Design review of a minibinder against a bacterial class I SAM-dependent methyltransferase

The starting design was a 71-residue helical minibinder with a highly charged tail: PQEILRGMTNEELAEMMRALFRLLENNPGNPALIQAALQLIFDIMEIMMSRYRREDGDDDDRDDDDDDRRR

Its target was the methyltransferase: MGDLVGIFSKRGAATADIGCGSGREVAWLNANGFPAEGFDASEGLLAEARSRYPRLSFARAELPDLRGIASGSFDNVLCETVIMHLDPTLIAPSVRRMFELVKPGGVFYLSWRVTAGYDARDAHGRLYAAFDTALVRAELAGAELLLDAEVVSASSGKVIHRIVARQRD

Modelled complex:
């Protein structure tokens, strides 16, 4: 038993948003008392984020390696609707790497859009990978899973899978 | 349950989310309560973030789930 979610909500807890895009989620988190900084692979999206939110922190980092981010350095790591866009061979190492950023006793929140059957592409050629959830769970085998469910997104109405995992001490 | 949340103001949702975090802090040994509270917290976050994007006034041809903006 531990105070897992107290870390997420406690004053001064550090959150990394992996795949932050133009930074709207990072801004929302900060406005609501959840100190957060963003990481994304797109310099164009980061330039937009920095212009819009000049007092917030945004840095370039690319999955799976996330070079320059120290292991065990964040109380919380969030990665929302990113991994389904990765080359399927990069999903497992990306999940492993993001979980490694979480401090002992910290929390990893992960979600992705669920695609049934086989990989799909939208009208813009953007990949939506169809992969077995077991691939993700294997990389979190040392974690306490607090949530592991398919849900309908409250914002988009699309089926997503949510995992919340606590890093062991 | 999501329909009820969508009918709430951002102030009401933020207050509910803070109450849910306090609930989690006070009940670390109750897995069912933890799971239910986390589901609500993330439903609330999704609703509030989608409203926040619309309030920015950006011309966005994509749906509320802006996947193209995440890498």
């Amino acid at each position: 038993m531990g105070d897992l979610v107290g870390i997420f909500s406690k004053r001064g807890a550090a959150t990394a948003d992996i795949g932050c895009g133009s930074g709207r989620e990072v801004a929302w988190l900060n406005a609501n008392g959840f100190p957060a900084e963003g990481f994304d692979a797109s310099e164009g999206l980061l330039a937009e984020a920095r212009s819009r939110y000049p007092r917030l922190s945004f840095a370039r980092a690319e999955l799976p390696d996330l070079r320059g981010i120290a292991s065990g350095s964040f109380d919380n790591v969030l990665c929302e609707t990113v991994i389904m866009h990765l080359d399927p061979t990069l999903i497992a190492p990306s999940v492993r790497r993001m979980f490694e950023l979480v401090k002992p006793g910290g929390v990893f929140y992960l979600s992705w859009r669920v695609t049934a059957g086989y990989d799909a592409r939208d009208a813009h050629g953007r990949l939506y990978a169809a992969f077995d959830t077991a691939l993700v769970r294997a990389e979190l085998a040392g974690a306490e899973l607090l949530l592991d469910a398919e849900v309908v997104s409250a914002s988009s109405g699309k089926v997503i899978h949510r995992i919340v995992a606590r890093q062991r001490d | 349950p999501q329909e009820i949340l969508r009918g709430m103001t951002n102030e009401e949702l933020a207050e509910m989310m803070r109450a849910l975090f306090r609930l989690l802090e006070n009940n670390p040994g109750n897995p069912a309560l933890i799971q239910a509270a986390l589901q609500l917290i993330f439903d609330i976050m999704e609703i509030m973030m989608s409203r926040y994007r619309r309030e920015d006034g950006d011309d966005d041809d994509r749906d509320d789930d802006d996947d193209d903006r995440r890498r």

The binder's third helix made most of the contacts. L38 and F42 lay against a target sheet around L147 and V164, D43 and E46 paired with target R162, and M45, M48, M49 and Y52 gathered around W28 on a target helix. All structures and outcomes here are computed predictions, untested by experiment.

The first mutant carried Q39N, shortening a residue that touched target L147 and hydrogen-bonded to R162. It looked like a better binder than the start in the prediction and became the parent sequence. In a shifted pose, N39 kept those contacts and added a backbone hydrogen bond with R162, which may explain the gain.

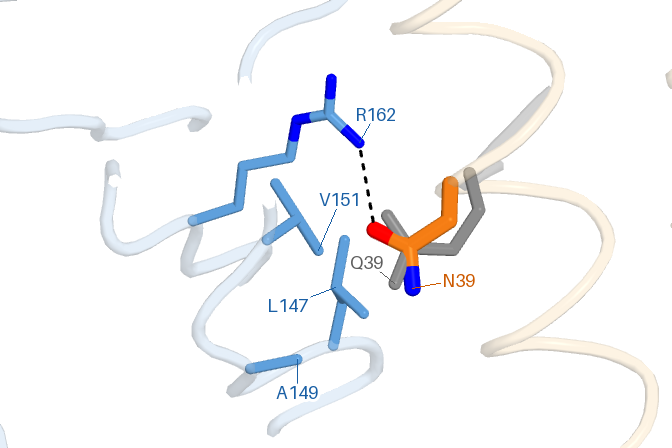
Q39N near target L147 and R162, with the old side chain gray, the new one orange and target residues blue. Each close-up shows one of several predicted models, with close polar atoms joined by dashes; the text counts only contacts that most of the models share.

E25D shortened a second-helix residue that only grazed target V5. In a word, the predicted result was neutral, and the parent stayed. D25 sat near the like charge of target D3, a cost perhaps offset by new salt bridges elsewhere.

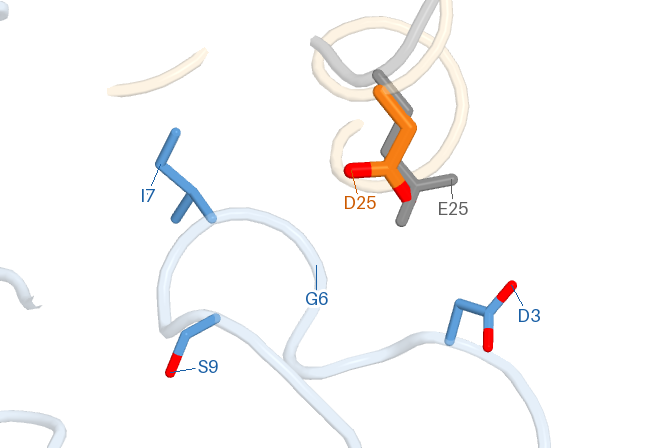
E25D with target D3, G6, I7 and S9.

The next mutant combined F21P, E25N, D61E and R70K. F21 had rested on target F8, while the others made faint contacts at most. It was predicted to associate about as readily as the parent and was not kept. P21 still touched F8, and the other changed positions remained peripheral.

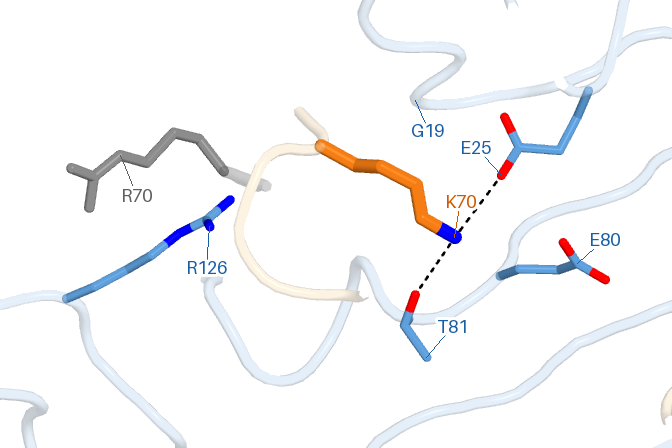
R70K near target G19 and R126, with the old binder laid onto the new pose.

D43Q removed the charge from a residue that touched target A154 and formed a salt bridge with R162. Predicted binding deteriorated sharply. Q43 hardly reached either, the pose moved, and N39 lost its hold on target L147 and R162. The acid probably anchored this stretch of helix.

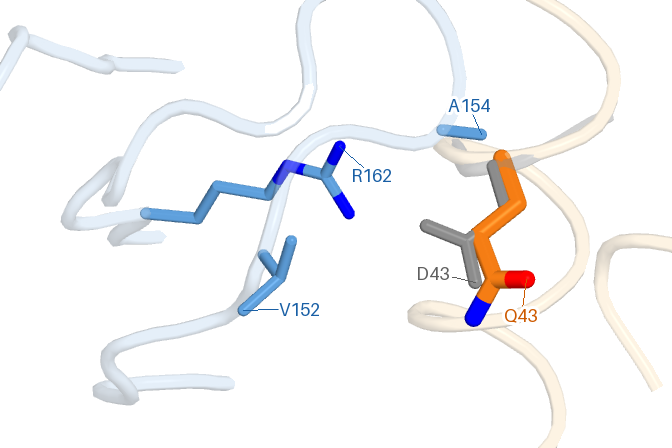
D43Q with target V152, A154 and R162.

E25T put a small polar residue at the glancing contact with target V5. Its computed effect on binding was neutral, so the parent stood. T25 also just brushed V5, suggesting that this position mattered little in this pose.

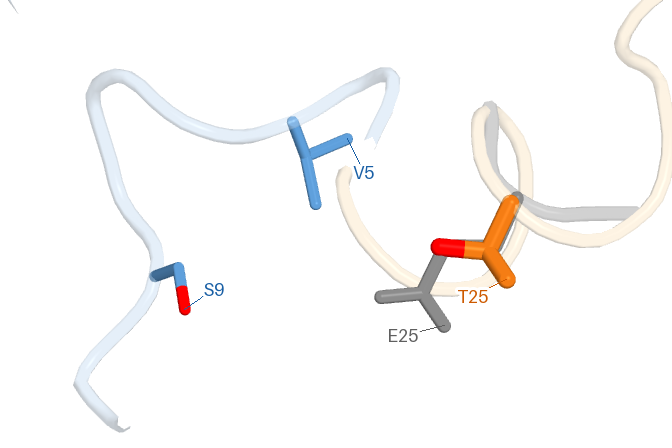
E25T with target V5 and S9.

N39Y, F42M and Y52K replaced residues contacting, respectively, target L147 and R162; F8, Y109, R162 and V164; and A27 and W28. The prediction flagged a possible affinity loss, and the mutant was dropped. Y39 moved to target V151 and kept only the backbone bond with R162, M42 lost F8, and K52 left W28 for R24. Any of these losses could have been responsible.

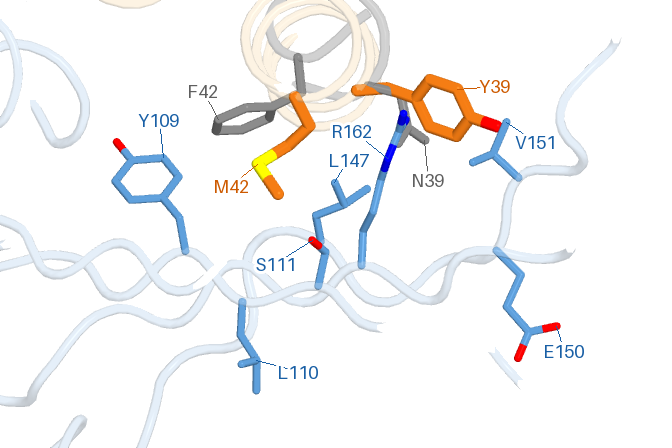
F42M and N39Y among target Y109, L147, V151 and R162.

R6K, E25D and M49F came together. R6 had hydrogen-bonded to the target A154 backbone, E25 had grazed V5, and M49 had lain against target E25, W28 and L29. This mutant looked like a better binder in the model and became the parent sequence. K6 kept its bond and F49 made little contact, but in the shifted pose D25 hydrogen-bonded to the backbone of target I7, F8 and S9 and to the S9 side chain. A carboxylate suits a loop offering backbone NH groups. Since E25D alone had been neutral, the accompanying changes may have brought it within reach.

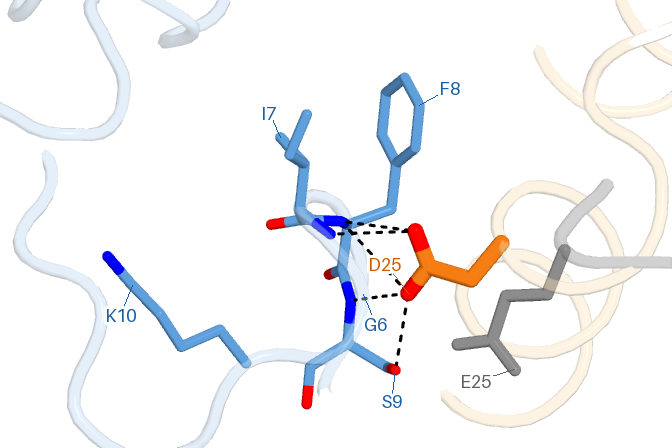
E25D beside the target loop from G6 to K10.

F21Q, R69M and R71G altered a ring lying on target F8, S9 and F34, a tail residue with faint contacts, and another with a backbone bond to target D40. In short, the prediction was far worse. Q21 moved to target D3 and G6, G71 had no steady contact, and M17 and R18 lost contacts with target F34 and N32. Losing the hydrophobic ring is a plausible cause, although proline had been tolerated in an earlier pose.

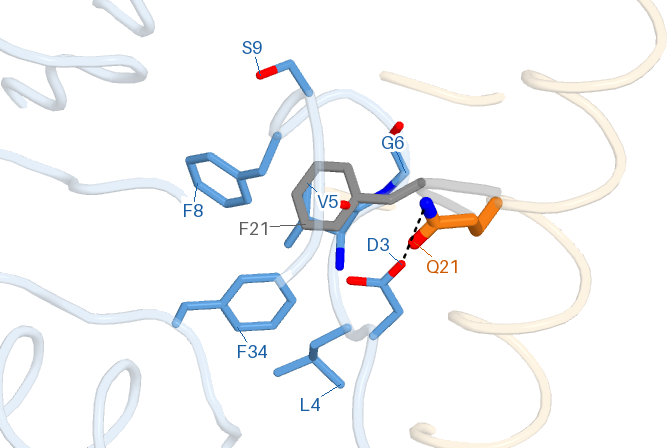
F21Q with target D3, G6, F8, S9 and F34.

D25I, D43Y, D67M and R70E changed the residues bonded, respectively, to the target I7–S9 loop, R162, R126 and E25. The mutant was predicted to associate far less readily than the parent. No reliable pose emerged, so new contacts could not be read. Removing both interface aspartates may have been too much.

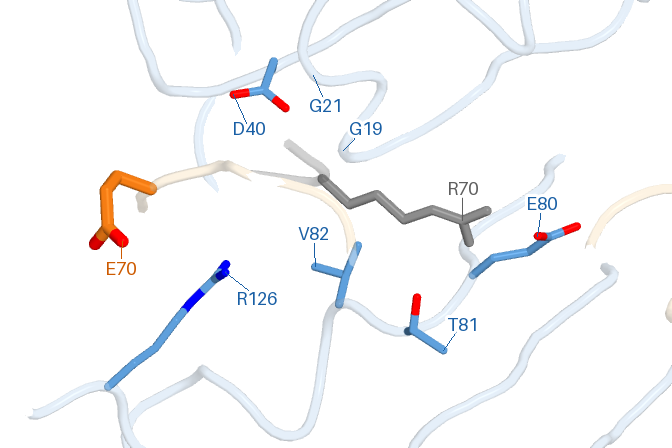
R70E near target E80, V82 and R126, with the mutant laid onto the earlier design's pose.

R18Q, Y52M and R53W changed residues touching target N32 and F34, R24 and W28, and, faintly, R24. Predicted binding declined, and the parent stayed. The new residues kept the same partners, but the pose shifted and D25 lost its bond to target I7. The contacts did not identify which change was responsible.

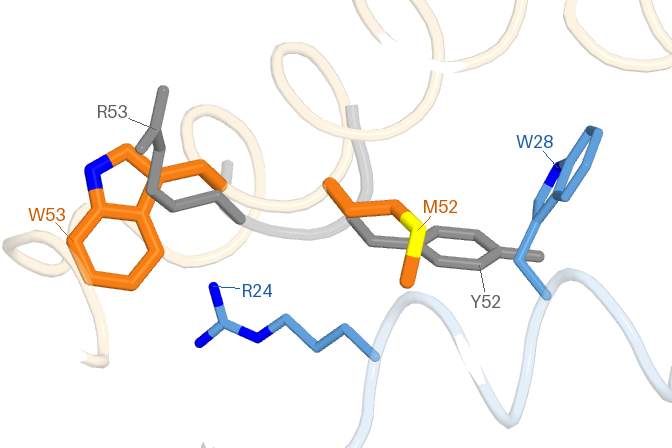
Y52M and R53W with target R24 and W28.

R71H replaced a tail residue that made a backbone bond with target D40 and sat near the like charge of R126. The predicted effect was neutral, and it was not kept. H71 retained the bond and touched target S42, so relieving the repulsion apparently mattered little.

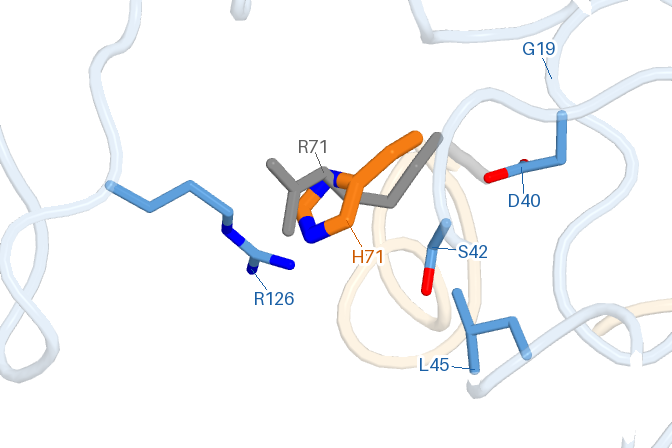
R71H with target D40, S42 and R126.

K6F, D25I, D43Q and Y52L altered contacts with target A154, the I7–S9 loop, R162, and R24 and W28, in that order. The model flagged a large possible affinity loss. L52 kept its partners, but F6, I25 and Q43 lost their polar bonds. D43Q had been damaging alone in an earlier parent and probably contributed again.

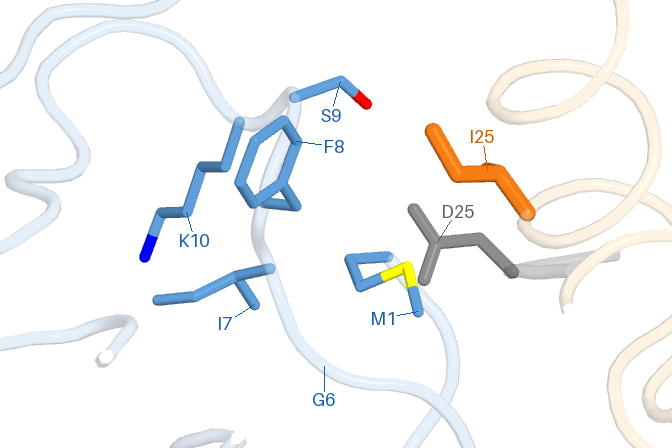
D25I beside target G6, I7, F8 and S9.

Q35V, M45N and R53Q changed residues that lay on target L147, lay on L78 and E80, and grazed R24. This mutant looked like a far worse binder in the prediction. V35 scarcely reached the target, Q53 had no steady contact, and N45 hydrogen-bonded to E80 but left L78. The new bond may have been poor compensation for lost packing.

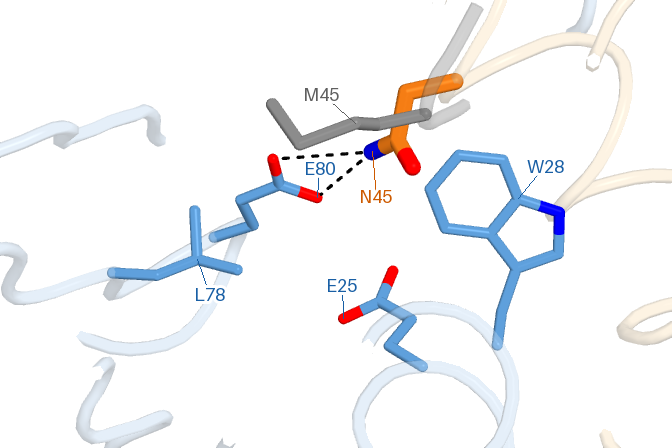
M45N with target W28, L78 and E80.

F42Y, Y52F, E55R and R71H came next. F42 had sat among target Y109, S111, L147, R162 and V164, Y52 had touched R24 and W28, E55 had no steady partner, and R71 had bonded to D40. The predicted verdict was better, and this became the parent sequence. Y42 hydrogen-bonded to the backbone of target L110 and I163, F52 added contact with target E25, and R55 and H71 touched only lightly. A hydroxyl satisfying backbone groups within a well-packed site is an attractive explanation, but F42Y was never tested alone.

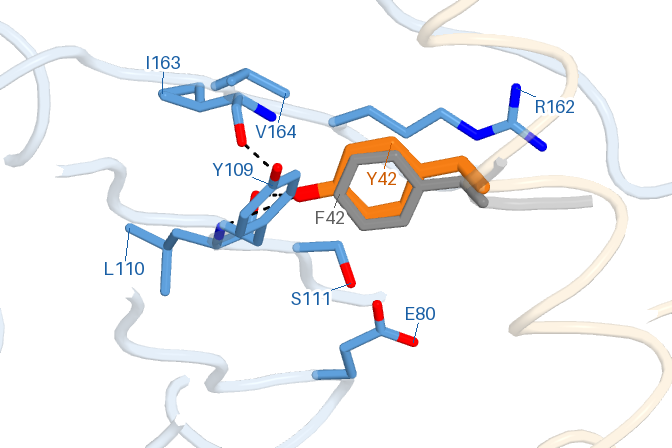
F42Y with target L110, S111, R162, I163 and V164.

R22L, D43Q, M48E and R70K replaced the salt bridge to target R162, a contact with W28, and two residues that hardly touched the target. The mutant was predicted to associate far less readily, and no dependable pose was found. Losing D43 and placing a charge against the tryptophan were both likely liabilities.

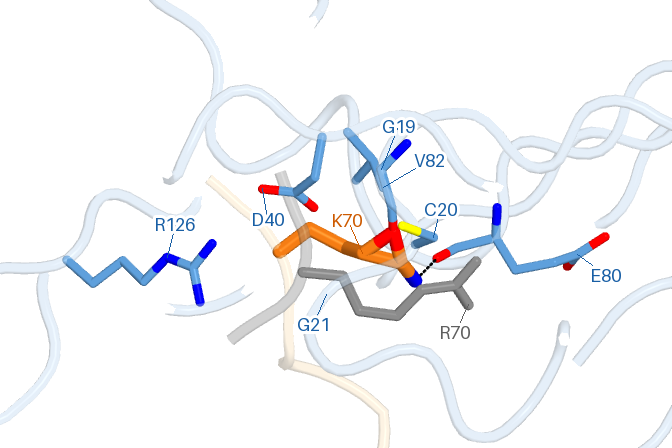
R70K near target D40 and R126.

F52W enlarged the ring resting on target R24, E25 and W28. Predicted binding deteriorated greatly. W52 gained a bond to the target R24 backbone and touched A27, but the pose shifted and N10 and A14 lost W28. The larger ring may have pushed the binder out of register.

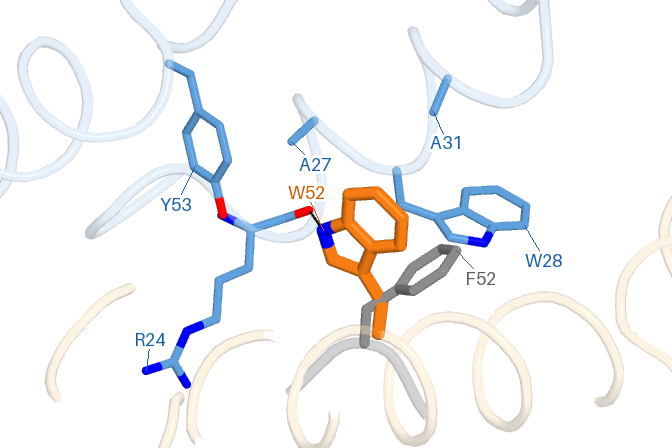
F52W with target R24, A27 and W28, with the old binder laid onto the new pose.

The best design carried R6K, E25D, Q39N, F42Y, M49F, Y52F, E55R and R71H. It was predicted to bind far better than the start, with a confidently modelled interface: PQEILKGMTNEELAEMMRALFRLLDNNPGNPALIQAALNLIYDIMEIMFSRFRRRDGDDDDRDDDDDDRRH

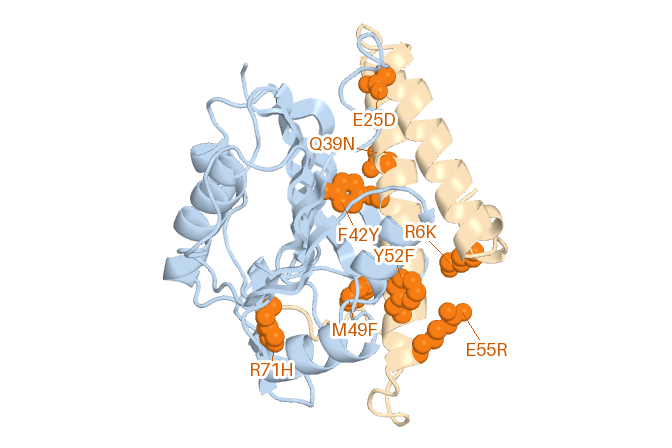
The final complex, with the target pale blue, the binder pale orange and side chains that differ from the start as orange spheres.

Against this target, the predictions favored an acid at binder position 43 facing target R162, supported by E46 and the short amide of N39. Every mutant that replaced D43 fared far worse. They also favored aspartate at 25 once the pose reached the target I7–S9 loop, and tyrosine at 42 against the sheet, though both gains came alongside other changes. Hydrophobic side chains suited the rest, with F21 on target F8 and F34, M45 on L78, and M48 and F52 around W28. The predictions argued against tryptophan at 52 and, less certainly, polar residues at 21, 45 and 48. Changes in the tail showed no clear benefit.